A binder for this site on an EF-hand domain-containing protein from Seriola must cover a largely hydrophobic stretch of helices while accommodating the acidic, basic and polar side chains around it. The problem is to bury nonpolar surface without crowding it or stranding a charge away from water.

Target sequence: MTELEKSMESLIVIFHHYAGEDSDGKTLSKKELKKLVQTELPSFLKAQQNPNVVDRIMKDLDQNKDAKLDFEEFMSLIVGLSMACEKCYGLHEKKGKK

Starting design, a 79-residue minibinder with three helices: SPPSPEVLRELNIAGLAIPAIARLYIREAEGAGDEEELRRLYRFFIPIIEEQLRILREAGGSPEIIEELEELLEEFRRQ

This is the structural model for those sequences.
Amino acid sequence: MTELEKSMESLIVIFHHYAGEDSDGKTLSKKELKKLVQTELPSFLKAQQNPNVVDRIMKDLDQNKDAKLDFEEFMSLIVGLSMACEKCYGLHEKKGKK
Amino acid sequence: SPPSPEVLRELNIAGLAIPAIARLYIREAEGAGDEEELRRLYRFFIPIIEEQLRILREAGGSPEIIEELEELLEEFRRQ
């Protein structure tokens, strides 16, 4: 299995691991999303100064306002985070000292 | 035309993530006492924040996220 295929499978497995604890197994509640972010995105959470960041993420992603995220909405989180990381890629270049 | 609701959500999340990434790097440089790296980080992030603000304003992004980016930009420009 290729690295890209492994990455895609990991996203799906992580989503379903946290989904269904308090819901129908196809969506993430706010409680489940908070646990997912705490466990799987600890560096992002640690960098946040607002303790309500998960509430804000839920509000922005929950388009049907049922306080739950399906997999498509979860992928919007992943894409948004990935886009921000890509914009910051230039920090890893070793040139530009002096 | 305005972006799709999906694209708008992605843009809002990127607007939340950029400040977090910047603070992570700045906190690390502050902990190391690395003044040269701090100057580099402030200069690096200013245009990134400016571009994200332009994108969110044009797309109709979250007013709360826009305000937080504006405050961060003003803070970084004072450095």

All structures and changes in binding described here are predictions, not measurements. Each variant is built on the best design so far. Target residues are always marked as such, and all others belong to the binder.

## Variant 1

Problem. In helix 1, E6 lies near target E72, E10 rests against target S76 and V79, and Y25 touches target L91 and hydrogen-bonds to target H92. In helix 3, E68 pairs with target R56. What do E6R, E10F, Y25M and E68I do?

Solution. The variant ranks far lower, and no reliable bound structure emerges. Giving up a hydrogen bond and a salt bridge together may outweigh any relief of charge repulsion.

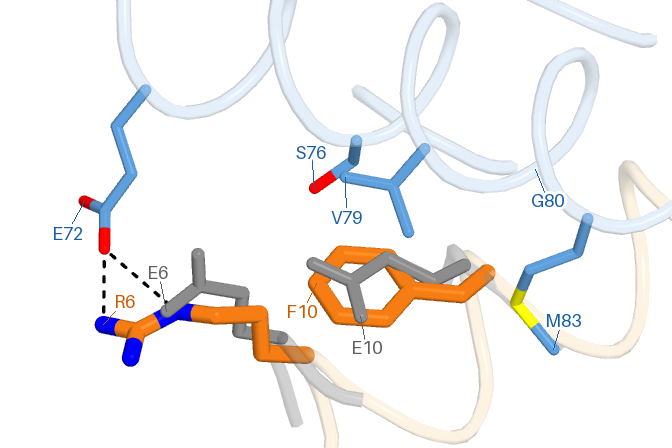
E10F and E6R, with old side chains in gray and new ones in orange, beside target E72, S76 and V79 in blue. Dashes in these pictures mark polar contacts in a single prediction; the text counts only contacts that most of the models share.

## Variant 2

Problem. A17 in helix 1 touches target L81, while loop residue S62 has no lasting partner. How do A17G and S62K fare?

Solution. Predicted binding is greatly reduced, and the binder cannot be placed with confidence. The lost methyl group or the added positive charge could contribute, but no contacts are available to decide.

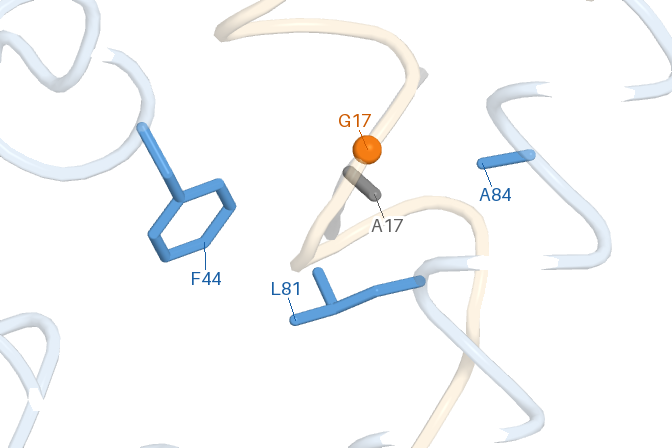
A17G, overlaid on the earlier design's pose, with target F44, L81 and A84.

## Variant 3

Problem. E10 meets target S76 and V79, and L41 in helix 2 meets target L91. R27 and Q52 only graze target K46 and K87, respectively. What follows from E10Q, R27Q, L41E and Q52Y?

Solution. Predicted affinity decreases. Q10 keeps the same partners, Q27 and Y52 find none, and E41 bonds to target H92 and K95. Those polar gains may not repay the loss of both L41 and Y25 from target L91.

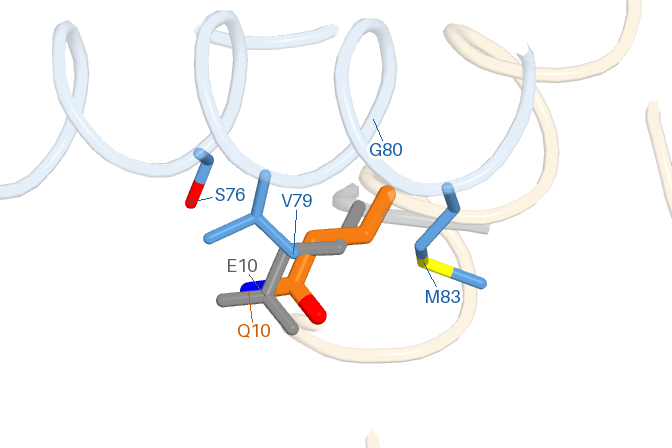
E10Q beside target S76 and V79.

## Variant 4

Problem. E10 lies on target S76 and V79, A17 touches target L81, L24 brushes target A47, and S62 is free. What is the effect of E10K, A17V, L24F and S62M?

Solution. The predicted effect is strongly negative, with no dependable pose. One possibility is that branched valine needs more room than position 17 offers.

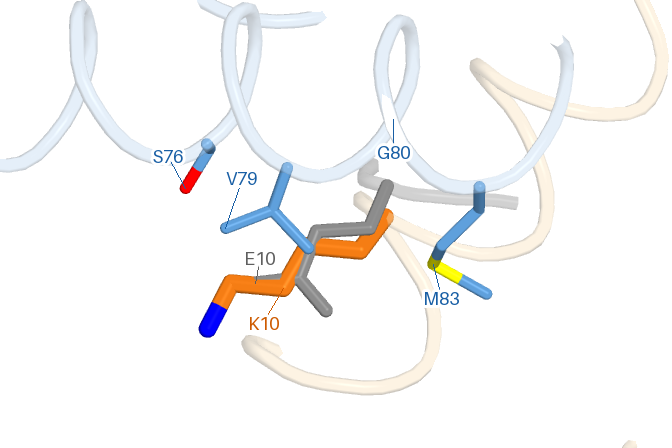
E10K with target S76, V79 and M83.

## Variant 5

Problem. E10 contacts target S76 and V79, while L24 and R27 skim target A47 and K46. Where do E10F, L24I and R27L place the design?

Solution. It ranks lower. F10 additionally reaches target M83, I24 settles against target S43 and A47, and L27 has no stable contact. The added packing does not explain the decline.

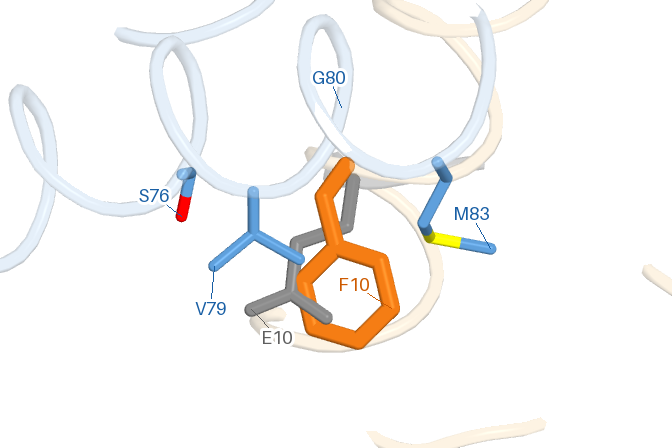
E10F beside target S76, V79 and M83.

## Variant 6

Problem. I21 in helix 1 sits against target A84, C85 and C88, and E64 in helix 3 just reaches target R56. What happens with I21F and E64F?

Solution. Predicted binding is reduced. F21 keeps the same neighbors, and F64 lies against target R56. A rigid ring may fit the alanine and cysteine patch less well than isoleucine, although neither edit is tested alone.

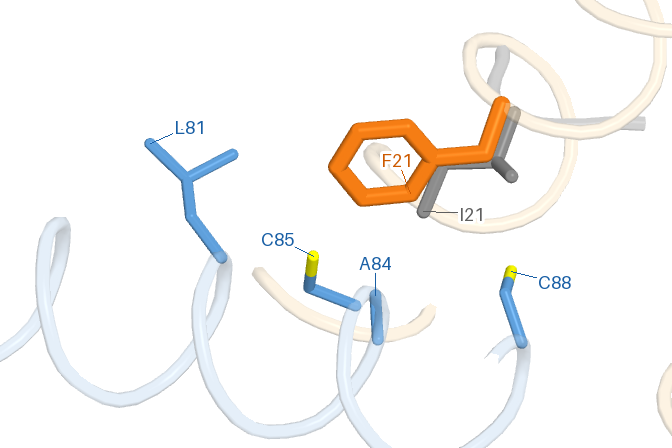
I21F with target A84, C85 and C88.

## Variant 7

Problem. A14 and A17 touch target G80 and L81, respectively. Binder F44 covers target C88, G90 and L91, and I65 grazes target R56 and D60. What do A14P, A17N, F44Q and I65W bring?

Solution. Predicted affinity decreases sharply, and the bound arrangement is uncertain. Proline may distort helix 1, while asparagine would bring a polar amide against hydrophobic surface.

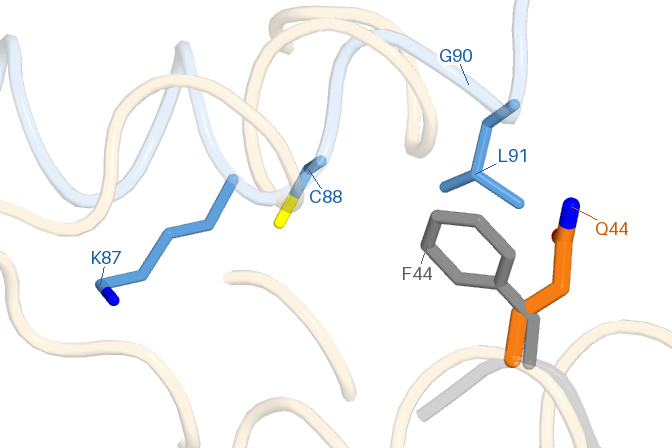
F44Q, superimposed on the earlier design's pose, with target C88, G90 and L91.

## Variant 8

Problem. E6 faces the like charge of target E72, E10 touches target S76 and V79, A17 meets target L81, and S62 has no regular partner. How do E6R, E10Q, A17G and S62D fare?

Solution. The variant ranks higher, and all four edits are carried forward. R6 forms a salt bridge with target E72, Q10 preserves the existing contacts, G17 touches the target only lightly, and D62 approaches the like charge of target D60.

Turning repulsion into attraction at position 6 plausibly helps. However, E6R, E10Q and A17G each appear in an earlier, lower-ranking variant, so the combination seems to matter.

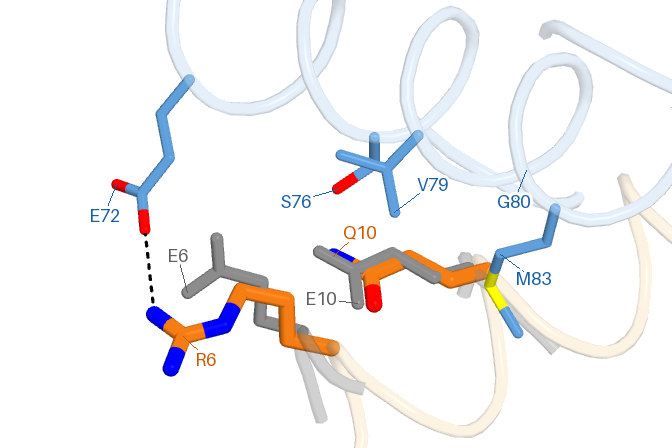
E10Q and E6R beside target E72, S76 and V79.

## Variant 9

Problem. In the best design so far, L24 rests on target S43 and A47, and both E64 and E68 form salt bridges with target R56. What follows from L24S, E64Y and E68D?

Solution. Predicted binding is essentially unchanged, and the edits are not kept. S24 and D68 lose contact, while Y64 lies against target R56. Either these peripheral interactions contribute little, or the tyrosine compensates for them.

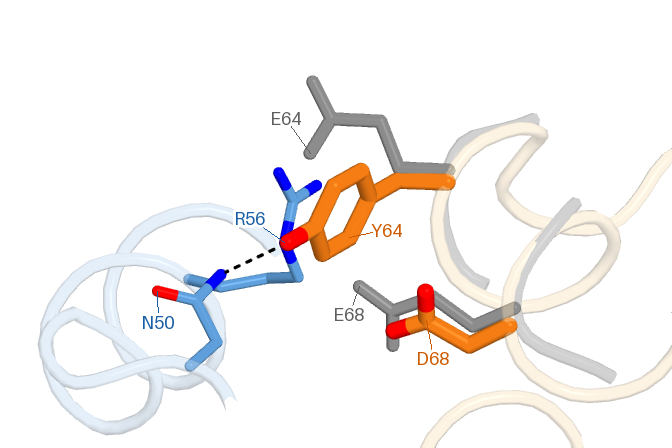
E64Y and E68D with target N50 and R56.

## Variant 10

Problem. I13 in helix 1 nestles among target I57, L61, L77, G80 and L81. L24 touches target S43 and A47, and binder F44 touches target C88 and L91. What do I13M, L24E and F44E do?

Solution. Predicted affinity increases, making this the best design so far. M13 exchanges target L81 for target D60, E24 has no steady partner, and E44 still touches target L91. Nearby, L16 gains target V53 and I57.

Flexible, unbranched methionine may let helix 1 settle better into the hydrophobic pocket. The glutamates could also suit the target's nearby lysines, so the credit remains shared.

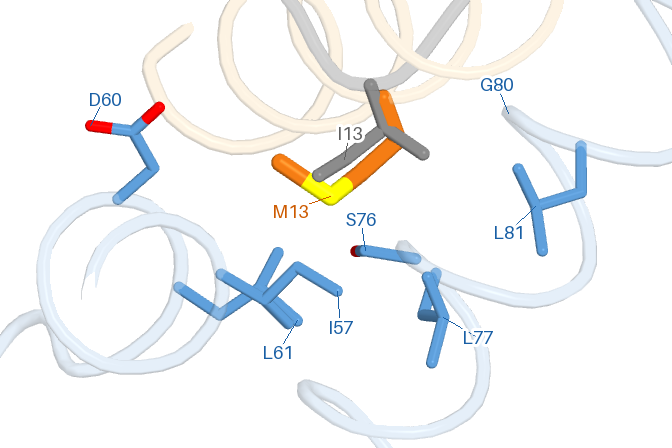
I13M among target I57, D60, L61, L77 and L81.

## Variant 11

Problem. Y25 contacts target L91 and hydrogen-bonds to target H92, while R40 bonds to the backbone of target L91. N12 and E36 brush target D60 and K98, respectively. What results from N12D, Y25F, E36D and R40E?

Solution. The variant ranks much lower and has no trustworthy pose. Likely causes include removing the hydrogen-bonding groups at positions 25 and 40 and placing an acid near target D60.

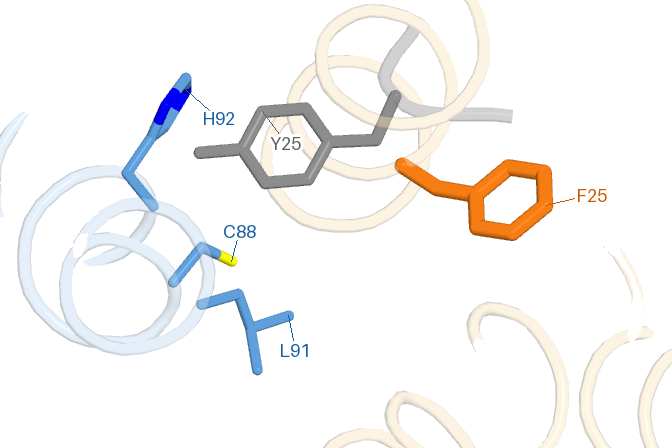
Y25F, overlaid on the earlier design's pose, with target C88, L91 and H92.

## Variant 12

Problem. Q10 touches target S76 and V79, I55 in helix 2 grazes target K87, and D62 lies against target D60. How do Q10I, I55D and D62K fare?

Solution. The predicted effect is strongly negative. The partners stay the same and an apparent repulsion disappears, so the contacts offer no explanation. Aspartate at position 55 might destabilize the binder's own fold.

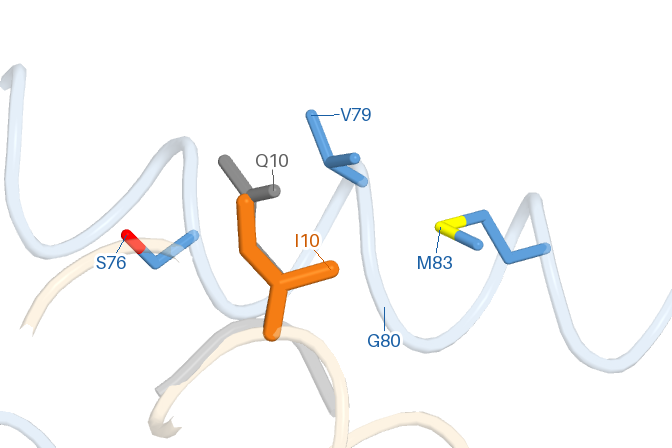
Q10I beside target S76 and V79.

## Variant 13

Problem. I21 meets target A84, C85 and C88, and F45 in helix 2 covers target C88 and L91. Q52 skims target K87, and I65 leans on target R56. What happens with I21N, F45P, Q52Y and I65A?

Solution. Predicted binding is greatly reduced. Although Y52 engages target K87, N21 loses target A84, P45 loses target C88, and A65 scarcely reaches target R56. The hydrogen bonds from Y25 and R40 also vanish. Less hydrophobic cover and a proline within helix 2 probably loosen this end of the interface.

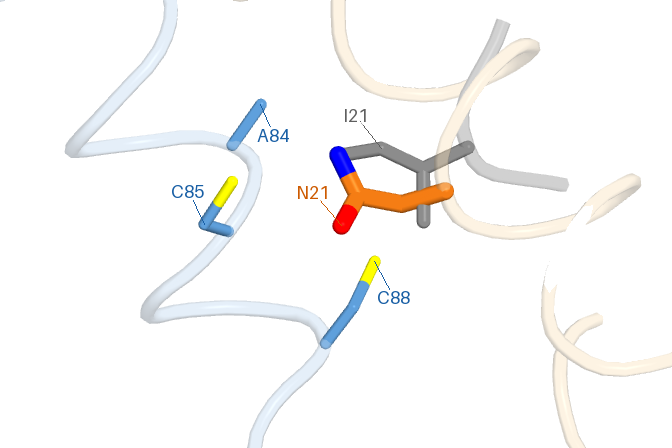
I21N with target A84, C85 and C88.

## Variant 14

Problem. M13 contacts target I57, D60, L61, L77 and G80, and I48 contacts target K87, C88 and L91. E36 brushes target K98, and E68 pairs with target R56. What do M13I, E36R, I48L and E68L bring?

Solution. Predicted affinity decreases. I13 regains target L81 in place of target D60, L48 loses target K87, and R36 and L68 lack partners. L16 leaves target I57, and Y25 loses its hydrogen bond. Altered branching at positions 13 and 48 may shift how the helices sit.

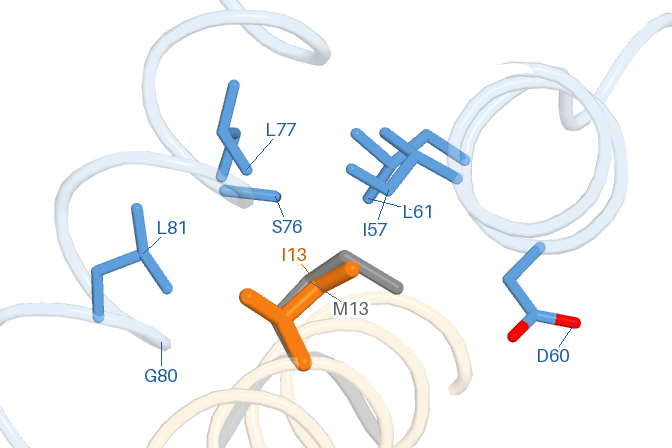
M13I among target I57, D60, L61, L77 and L81.

## Variant 15

Problem. M13 occupies the pocket lined by target I57, L61 and L77, while E37 in helix 2 touches target K95. What is the effect of M13Y and E37A?

Solution. The design ranks far lower. Y13 trades target D60 for target S76, A37 loses contact, and distant Y25 loses its packing with target L91 and its bond to target H92. The bulky ring may displace helix 1 along its length.

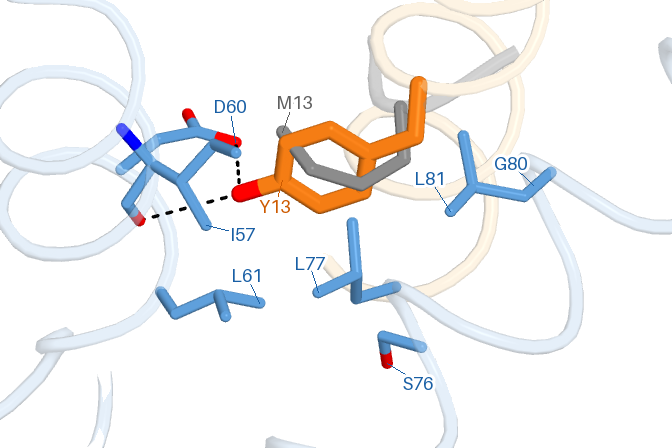
M13Y among target I57, L61, S76 and L77.

## Variant 16

Problem. G17 lightly touches target F44, L81 and A84, and I55 grazes target K87. R23 and Y25 hydrogen-bond to target Q49 and H92, respectively. What follows from G17A, R23L, Y25W and I55S?

Solution. The predicted effect is negative. A17 meets target L81 and W25 spreads over target C88, L91 and H92, but L23 and S55 have no lasting partners. The extra packing probably fails to replace the lost hydrogen bonds.

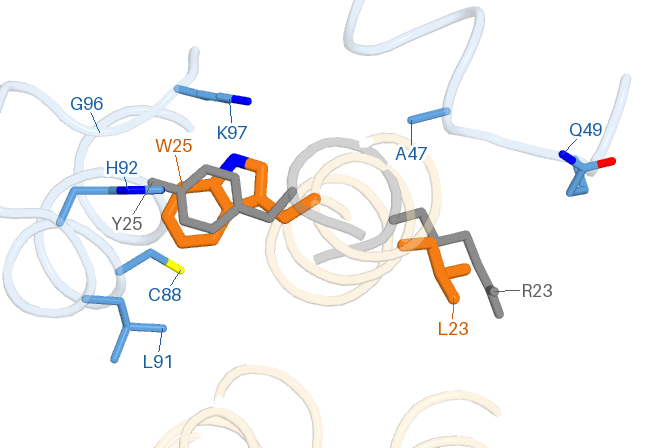
Y25W and R23L with target Q49, C88, L91 and H92.

## Variant 17

Problem. L16 lies against target V53 and I57, I21 against target A84, C85 and C88, and R40 bonds to the backbone of target L91. How do L16K, I21V and R40H fare?

Solution. Predicted affinity decreases steeply, leaving no reliable model of the complex. Lysine would put a charge against nonpolar side chains, and the shorter valine and histidine may fall short of the former partners.

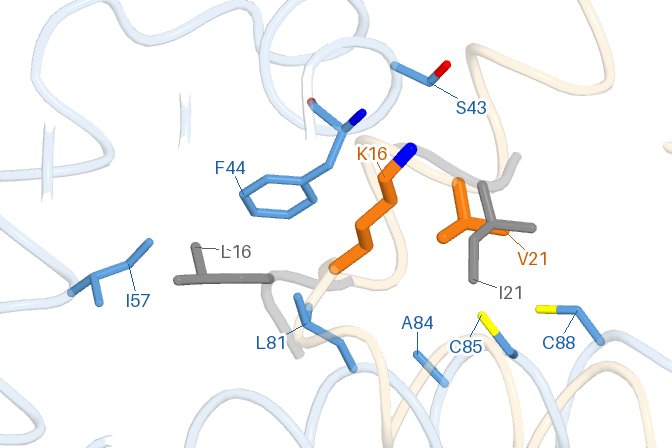
L16K and I21V, superimposed on the earlier design's pose, with target I57, A84, C85 and C88.

## Variant 18

Problem. P19 sits within helix 1 without a consistent target contact, and E68 forms a salt bridge with target R56. What do P19L and E68I do?

Solution. Predicted binding is improved, and both edits are kept. L19 and L16 now touch target Q48, while R23 leaves target Q49. I68 only grazes target N50, but D62 gains a salt bridge with target R56.

Replacing proline restores a backbone hydrogen-bond donor and may steady helix 1, while D62 may make up for the missing glutamate. The separate contributions of the edits remain unknown.

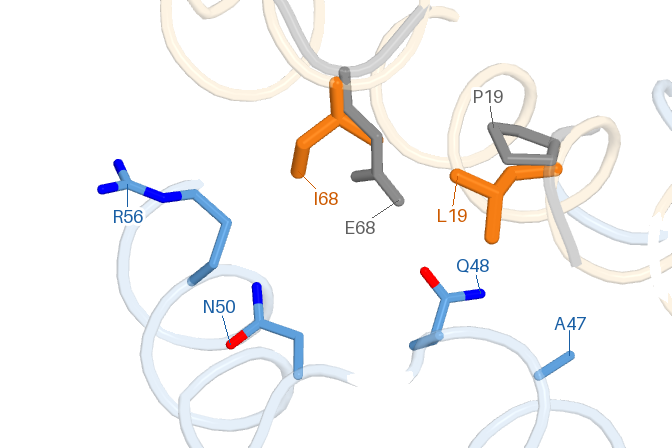
E68I and P19L with target Q48, N50 and R56.

## Variant 19

Problem. Loop residue D34 pairs with target K95, and E64 with target R56. R40 bonds to the backbone of target L91, and F45 covers target C88 and L91. What results from D34E, R40F, F45Y and E64K?

Solution. The variant ranks lower. Y45 adds a hydrogen bond to target H92, but E34 and K64 lose the salt bridges and F40 loses the backbone bond. These losses probably outweigh the gain.

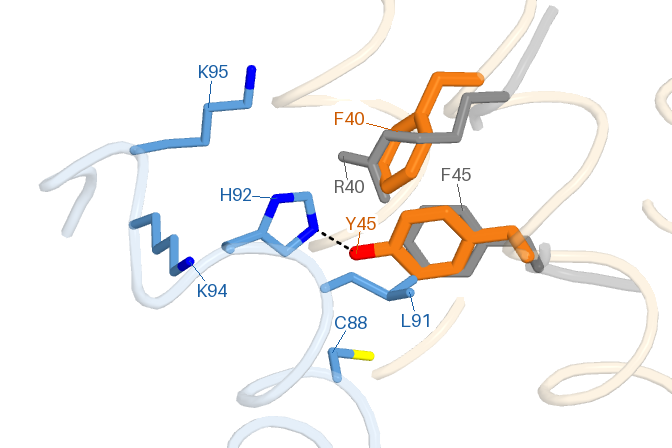
F45Y and R40F with target C88, L91 and H92.

## What the target wants

The best design overall is variant 18, which ranks far higher than the start and has a confidently predicted interface. It carries E6R, E10Q, I13M, A17G, P19L, L24E, F44E, S62D and E68I.

Final sequence: SPPSPRVLRQLNMAGLGILAIAREYIREAEGAGDEEELRRLYREFIPIIEEQLRILREAGGDPEIIEILEELLEEFRRQ

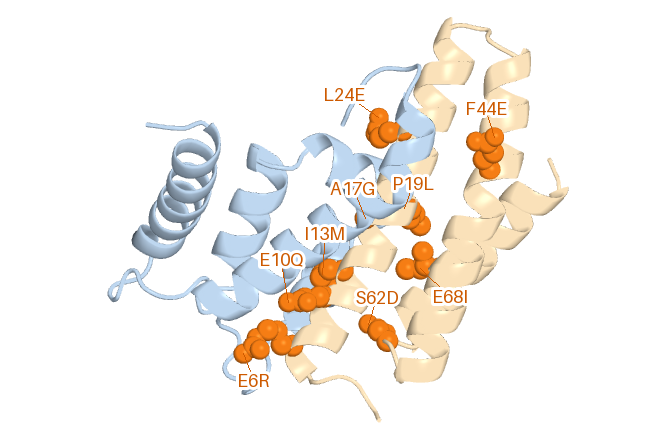
The final complex, with the target in pale blue, the binder in pale orange and the side chains that differ from the start as orange spheres.

The predictions favor a closely fitted, nonpolar face on helix 1. Flexible M13 sits among target I57, L61 and L77, L16 meets target F44 and I57, and I21 covers target A84, C85 and C88. Small residues at 14, 17 and 20 lie between them, and helix-friendly leucine at 19 reaches target Q48. From helix 2, hydrophobic F45 and I48 cover target C88 and L91.

Around this core, the favored design matches polar partners: R6 with target E72, Y25 with target H92, R40 with the backbone of target L91, D34 with target K95, and acids at 62 and 64 with target R56. R9 and R23 add hydrogen bonds, and position 10 holds a neutral glutamine.

Because the edits come in groups, the cautions are inferences. The predictions disfavor aromatic rings at 13 or 21, charged or polar residues at 16 or 21, larger side chains at 17, new prolines within the helices, and giving up the hydrogen bonds of Y25 and R40 in exchange for more nonpolar bulk.